Student: The target is the Ig-like V-type domain of chicken V-set and immunoglobulin domain-containing protein 1: VVVTVPEKTVNVKTGGNATLLCTYTSSQPLGNFFIQWSFYSAKESQLHTIYYYSEGQSYSYGEFKDRITAATSPGNASITISNMQPSDTGSYTCEVFSPQDDAGQSQKSVIVNVL

The starting antibody Fv is: VH: EVQLVQSGAEVKKPGSSVKVSCKASGGIFILAVFSWVRQAPGQGLEWMGVIYPLLDYANYAQKFQGRVTITADESTSTAYMELSSLRSEDTAVYYCARALTESIFDTALGYWGQGTLVTVSS VL: NFMLTQPHSVSESPGKTVTISCTRSSGDGGNYDVQWYQQRPGSAPTTVIYDDNKRPSGVPDRFSGSIDSSSNSASLTISGLKTEDEADYYCQSRAESYTNFVFGGGTKLTVL

Predicted starting complex, target first:
Amino acid sequence: VVVTVPEKTVNVKTGGNATLLCTYTSSQPLGNFFIQWSFYSAKESQLHTIYYYSEGQSYSYGEFKDRITAATSPGNASITISNMQPSDTGSYTCEVFSPQDDAGQSQKSVIVNVL
Amino acid sequence: EVQLVQSGAEVKKPGSSVKVSCKASGGIFILAVFSWVRQAPGQGLEWMGVIYPLLDYANYAQKFQGRVTITADESTSTAYMELSSLRSEDTAVYYCARALTESIFDTALGYWGQGTLVTVSS
Amino acid sequence: NFMLTQPHSVSESPGKTVTISCTRSSGDGGNYDVQWYQQRPGSAPTTVIYDDNKRPSGVPDRFSGSIDSSSNSASLTISGLKTEDEADYYCQSRAESYTNFVFGGGTKLTVL
């Protein structure tokens, strides 16, 4: 699976919404697969999962619970995060994994600055 | 925070099977990645396989293909390793280990269970 | 498939520095992050280095890791050796697939 993030940096104002664009392509039908977004805060030097999607079900976690709206169309892994705060500044990584197509660059990152 | 607690030691006869459990606490179980690693007496660490509970997907080292089954049960937050057709050379300590992060590209085994001794003797 | 080769044993005096090598046999092994584990007798392994050169919280800074891509090898260096560092040390990396891992044969460190 090949993941594409066309916007490497996203700048938003406090309280605004951030749309993190991520698309994926596969040379084969994906079967059972997942999409995962994770957040790395430079302040805390920690990586944690904020969202995942598998088998028609999606979940959001931690301080991002109830703040994430995800794209629903095939090949689209984009998310929108509402009510962005300065503490949400950091690196966000989109990952897509399928056992049927486990080759290629299946993760890409977006830098988000909340001003 | 993350802890892995394994089932107790077992004594088995050749030709039988063993199923070792690994109960996980801390973190989000369905997103965790678990490996099983064994160590025969006086020997090194040997990777047996990995499971991704979110996908119900397991992959095994070639040496164990056909004899090992690795599973996960989210309802009990427990991973399992079953090894069949046991031989005396399968006498070892069996460890479960969890990847350091939830990324599928993270190969670091950050958290280890206490180990389970399996003795195969007639 | 590739293998990770380690010396069987190394020894050094307290206060000195030791380096344990981990050499990949073939393939594209230089592109796979290397981890190092410490195992004291009777205990489960613990992670001392991950992602080539990073230390988990609680691991002393006298433990360091490095990569030499030209020789397809990794190294664990322990400076200021203490008697408590006497243990077995294993390197580990992924194979050609992200879902297939390989351990080195292990190195017994003796602190004399």

All effects on binding are predictions drawn from computed structures, and neither is measured.

With each chain numbered sequentially, what does heavy-chain Y57E/S103K, in CDR-H2 and CDR-H3, do in the first round?

Tutor: Predicted binding is greatly reduced. In the starting design, heavy-chain Y57 rests against target F97 and P99, and heavy-chain S103 hydrogen-bonds to target E95. The variant cannot be placed reliably, so its contacts are unknown. A charge beside nonpolar rings could hurt, as could a long lysine in a serine's space.

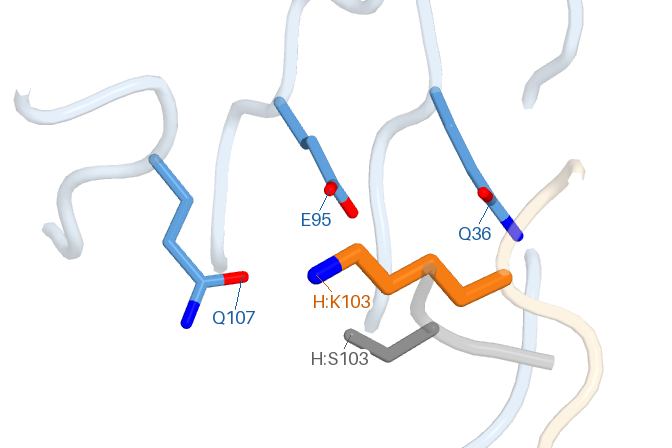
Heavy-chain S103K is shown with the old side chain in gray, the new one in orange, and target Q36, E95 and Q107 in blue. Each close-up shows one of several predicted models, with close polar atoms joined by dashes; the discussion ignores those that don't recur across predictions.

Student: Back on the starting design, how about heavy-chain I28V/E102L, in CDR-H1 and CDR-H3?

Tutor: Predicted affinity falls. Heavy-chain I28 originally lies against target Y61, while heavy-chain E102 hydrogen-bonds to target T49. Valine has less reach, and leucine's side chain cannot form that bond. Either could matter, and there is no trustworthy arrangement of the new complex to inspect.

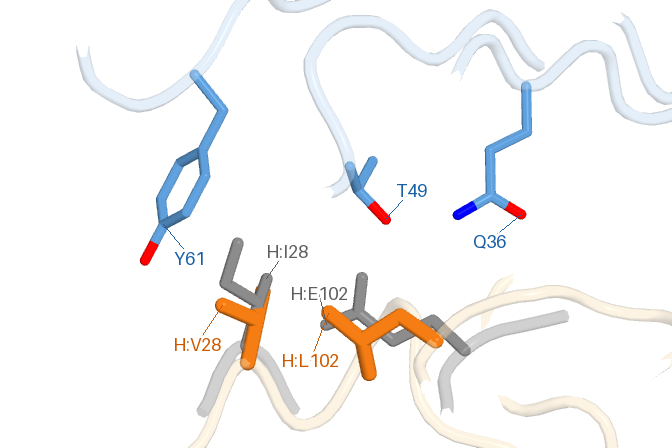
Heavy-chain I28V/E102L appears with target Q36, T49 and Y61.

Student: What happens with heavy-chain S103G/I104V, both in CDR-H3?

Tutor: The pair reduces predicted binding. Glycine removes the hydroxyl available to target E95, and valine trims the isoleucine that meets target F34 and F97. How this variant would sit is uncertain, and this round cannot separate the two effects.

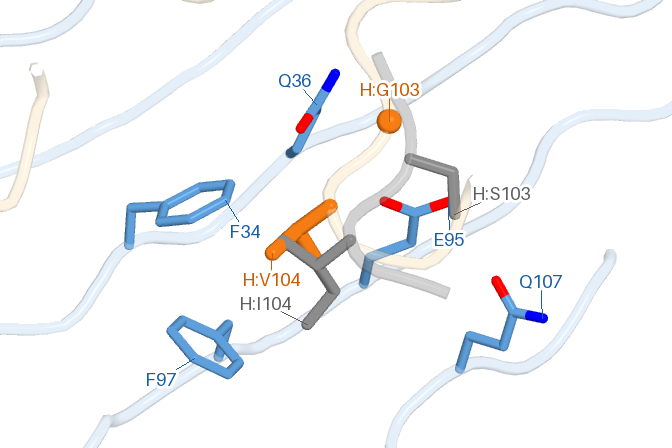
Heavy-chain S103G/I104V is drawn with target F34, Q36, E95, F97 and Q107.

Student: And light-chain Y98S, in CDR-L3?

Tutor: Predicted binding is essentially unchanged. The tyrosine only grazes target D102 and G104, and serine still brushes D102. Heavy-chain E102 also gains a hydrogen bond to the backbone of target T49. The ring seems to contribute little in this setting, and the starting design remains the current lead.

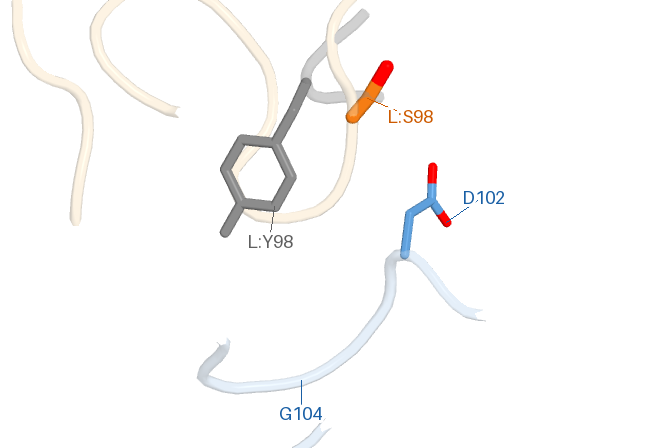
Light-chain Y98S is shown beside target D102 and G104.

Student: What does heavy-chain S103G do alone?

Tutor: Predicted affinity falls sharply, and the binding geometry is left unresolved. Losing the serine's hydrogen bond to target E95 is a plausible cause, though glycine may also loosen the loop. The drop is larger than with heavy-chain S103G/I104V, so valine may soften it, but the contacts do not say how.

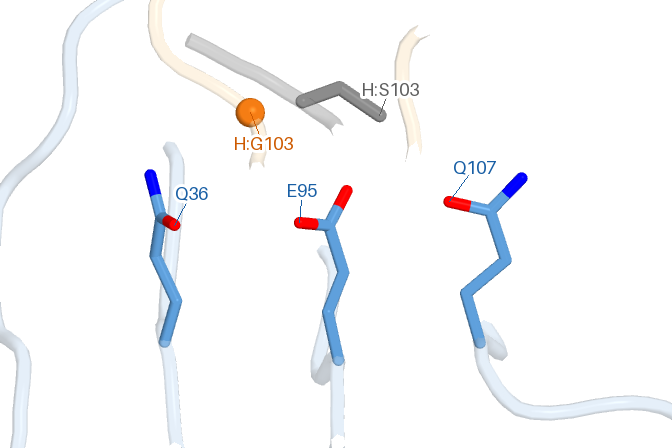
Heavy-chain S103G appears with target Q36, E95 and Q107.

Student: Further along CDR-H3, how does heavy-chain F105L fare?

Tutor: Predicted binding is improved, making this the current lead. Phenylalanine lies against target E95, S106 and Q107, and leucine keeps the latter two. Heavy-chain Y52 now meets target F97, and the backbone of heavy-chain I104 hydrogen-bonds to target Q36, although heavy-chain T101 leaves target L47. The smaller hydrophobic side chain may let the loop settle better against the target's strands.

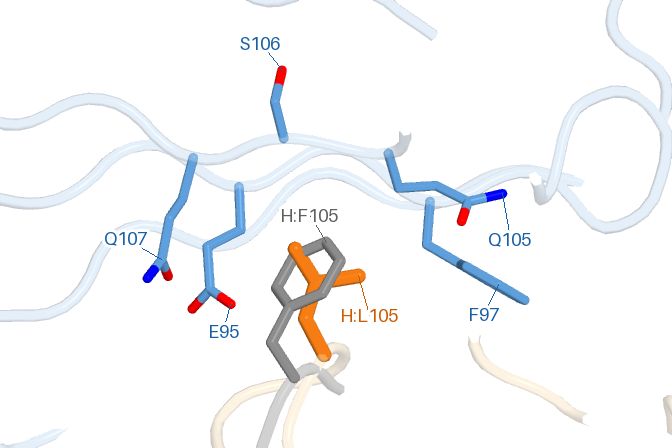
Heavy-chain F105L is drawn among target E95, F97, Q105, S106 and Q107.

Student: On that lead, what comes of heavy-chain L31N, in CDR-H1, with light-chain Y98F?

Tutor: Together they lower predicted affinity. Heavy-chain L31 nestles against target T49, Y52 and Y61, whereas asparagine hydrogen-bonds to target Q36 and T49. In the current lead, light-chain Y98 shares a backbone-to-backbone hydrogen bond with target D102, but phenylalanine only skims D102 and A103. The bond from heavy-chain I104 to target Q36 also disappears. The new polar contacts apparently fail to repay these losses, though neither replacement can be blamed alone.

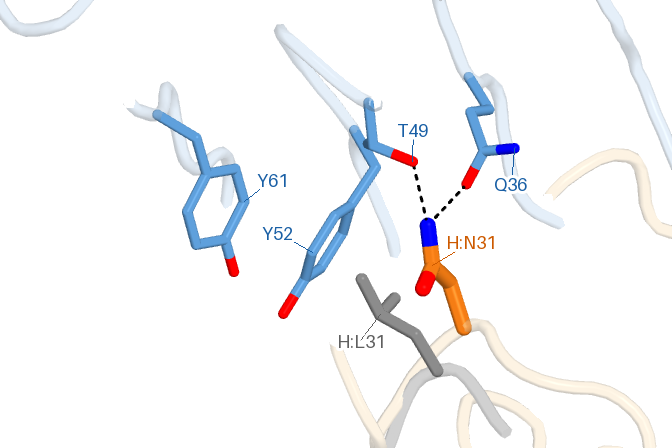
Heavy-chain L31N is shown with target Q36, T49, Y52 and Y61.

Student: What about heavy-chain E102L with light-chain S97N, in CDR-L3?

Tutor: There is a large fall in predicted affinity. In the current lead, heavy-chain E102 hydrogen-bonds to target T49 and, through its backbone, to target Q36. Light-chain S97 bonds to target D102. The variant has no dependable placement, but disturbing polar contacts on both chains could explain the result.

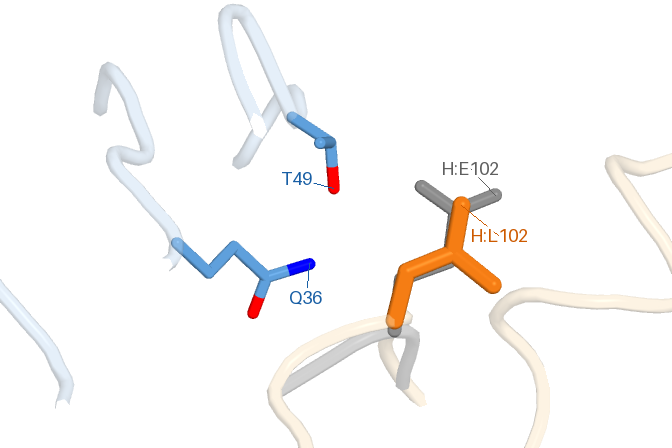
Heavy-chain E102L appears beside target Q36 and T49.

Student: How does heavy-chain L55S, in CDR-H2, turn out?

Tutor: Predicted binding is strongly reduced. The leucine spans target N32, F33, F34, F97 and P99, a largely nonpolar patch. A small, polar serine probably cannot cover that surface, although the modelled complex is too uncertain to show what it does instead.

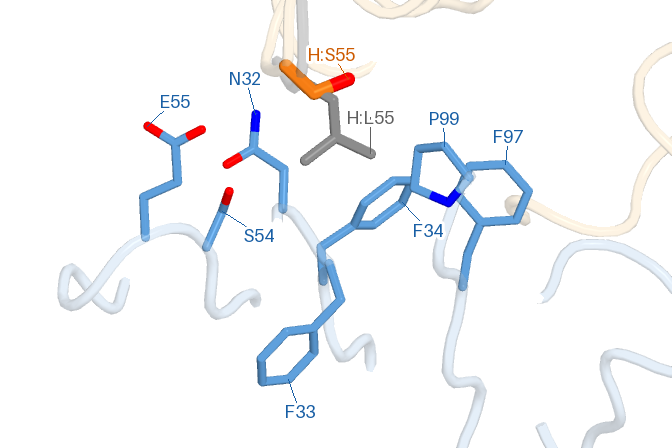
Heavy-chain L55S is laid onto the earlier design's pose, with target N32, F33, F34, F97 and P99.

Student: And light-chain G29I, in CDR-L1?

Tutor: Predicted affinity rises, and the replacement joins the current lead. Neither residue has a lasting contact with the target, so the effect looks indirect. Light-chain Y98 gains contact with target A103 and a hydrogen bond to the backbone of target G104, while heavy-chain L55 loses target N32 and P99. Isoleucine may stiffen its own loop or support neighboring CDR-L3.

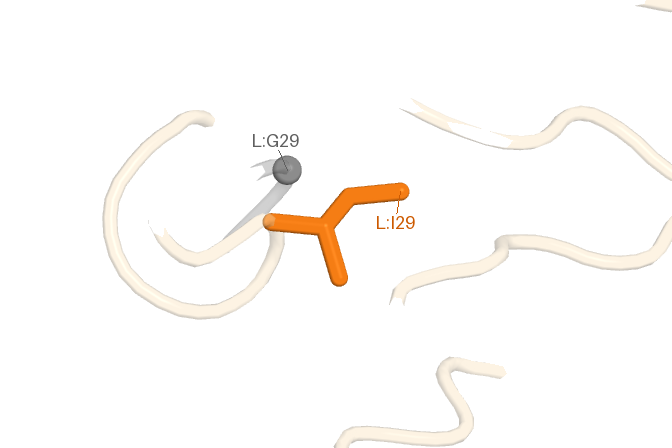
Light-chain G29I is shown with no target residue close enough to draw.

Student: What does light-chain F101W, in CDR-L3, do to that design?

Tutor: It leaves predicted binding about the same and is not kept. Neither ring engages the target steadily. The backbone of heavy-chain L105 gains a hydrogen bond to target E95, without evident benefit.

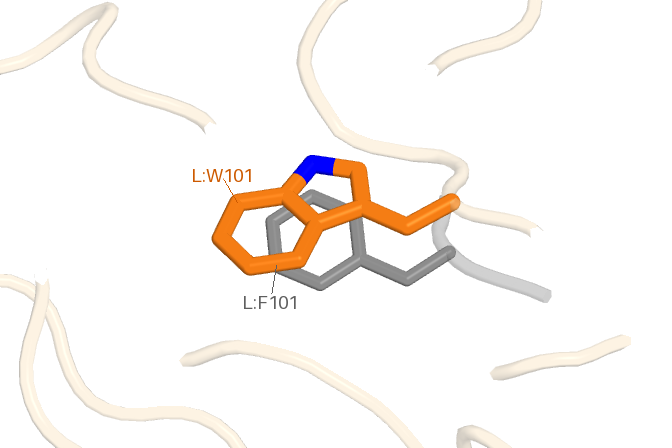
Light-chain F101W appears without any target residue in drawing range.

Student: How about light-chain S97G?

Tutor: This reduces predicted binding. Serine hydrogen-bonds to target D102, which glycine hardly reaches. The backbone bonds from light-chain Y98 to target D102 and from heavy-chain I104 to target Q36 also go, as does the contact of heavy-chain Y57 with target F97. Heavy-chain L55 picks up target N32, F33 and P99, apparently too little to compensate. The serine may help hold its loop against the target.

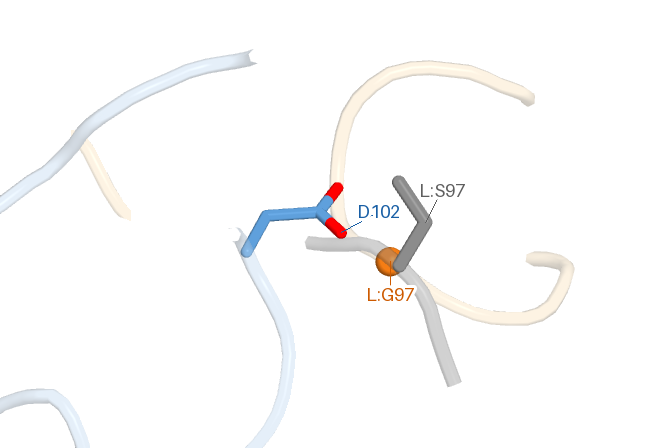
Light-chain S97G is drawn beside target D102.

Student: What follows from heavy-chain L54V, in CDR-H2, with light-chain N100I, in CDR-L3?

Tutor: Predicted binding is improved, and both are carried forward. Valine meets target F34 and Y52 just as leucine does, and light-chain position 100 makes no consistent target contact before or after. Heavy-chain E102 loses a hydrogen bond to the backbone of target T49. These contacts do not explain the gain, and neither replacement can take sole credit.

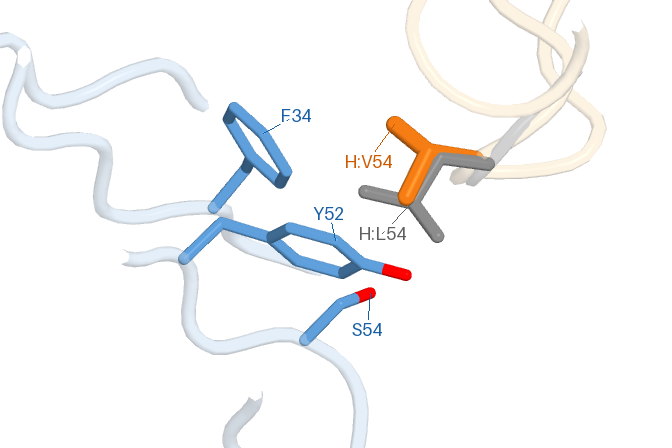
Heavy-chain L54V is shown with target F34, Y52 and S54.

Student: And heavy-chain E102S on that lead?

Tutor: Predicted affinity falls, so glutamate stays. Serine keeps the backbone hydrogen bond to target Q36, but its side chain bonds to the backbone of target L47 instead of to T49. Heavy-chain I104 loses target Q36 and F97, and light-chain Y98 loses its bond to the backbone of target S106, though heavy-chain L55 regains target P99. Glutamate's longer reach may keep CDR-H3 seated.

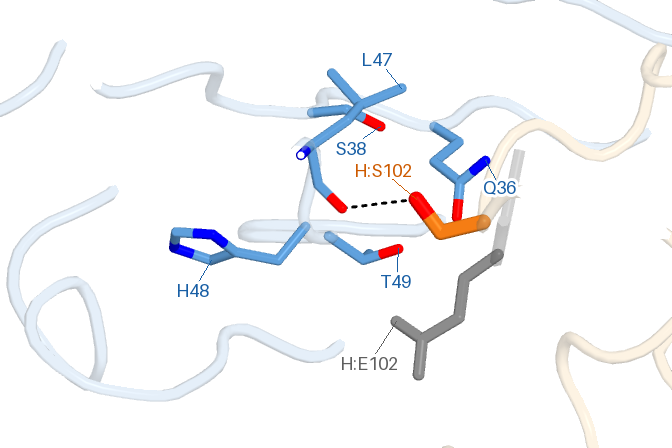
Heavy-chain E102S appears with target Q36, S38, L47, H48 and T49.

Student: Which design is best overall?

Tutor: The one with heavy-chain L54V/F105L and light-chain G29I/N100I. Its predicted binding is greatly improved over the start, and its interface is modelled with confidence.

Its sequence is: VH: EVQLVQSGAEVKKPGSSVKVSCKASGGIFILAVFSWVRQAPGQGLEWMGVIYPVLDYANYAQKFQGRVTITADESTSTAYMELSSLRSEDTAVYYCARALTESILDTALGYWGQGTLVTVSS VL: NFMLTQPHSVSESPGKTVTISCTRSSGDIGNYDVQWYQQRPGSAPTTVIYDDNKRPSGVPDRFSGSIDSSSNSASLTISGLKTEDEADYYCQSRAESYTIFVFGGGTKLTVL

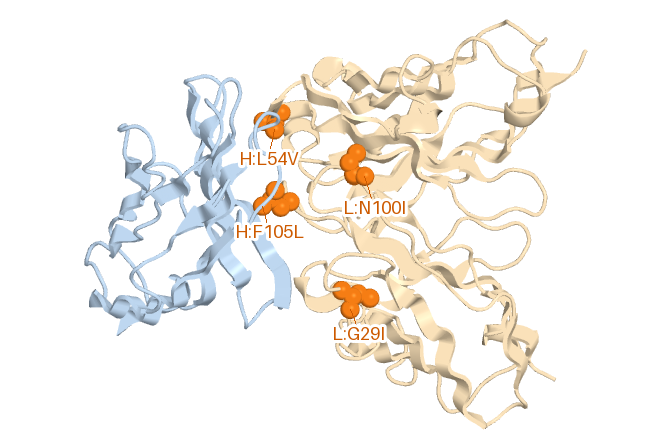
The whole final complex shows the target in pale blue and the binder in pale orange, with side chains that differ from the start as orange spheres.

Student: What does this target want from a binder?

Tutor: The predictions favor hydrophobic cover over the aromatic residues of its strands. Heavy-chain L31, V54, L55, Y57 and I104 together cover target F34, Y52 and F97, while heavy-chain I28 meets target Y61. At heavy-chain position 105, leucine is preferred to phenylalanine.

They also favor polar side chains of suitable length: heavy-chain E102 for target T49, heavy-chain S103 for target E95, and light-chain S97 for target D102. The CDR-H3 backbone bonds to target Q36 and E95, and light-chain Y98 and T99 hold the target loop running from D102 to S106. Isoleucine at light-chain position 29 seems to help from outside the interface.

The predictions argue against shrinking heavy-chain L55 to serine, shortening heavy-chain E102 to serine, or swapping either hydrogen-bonding serine for glycine. An added hydrogen bond does not by itself mean better predicted binding, so weigh each against what the rest of the interface loses.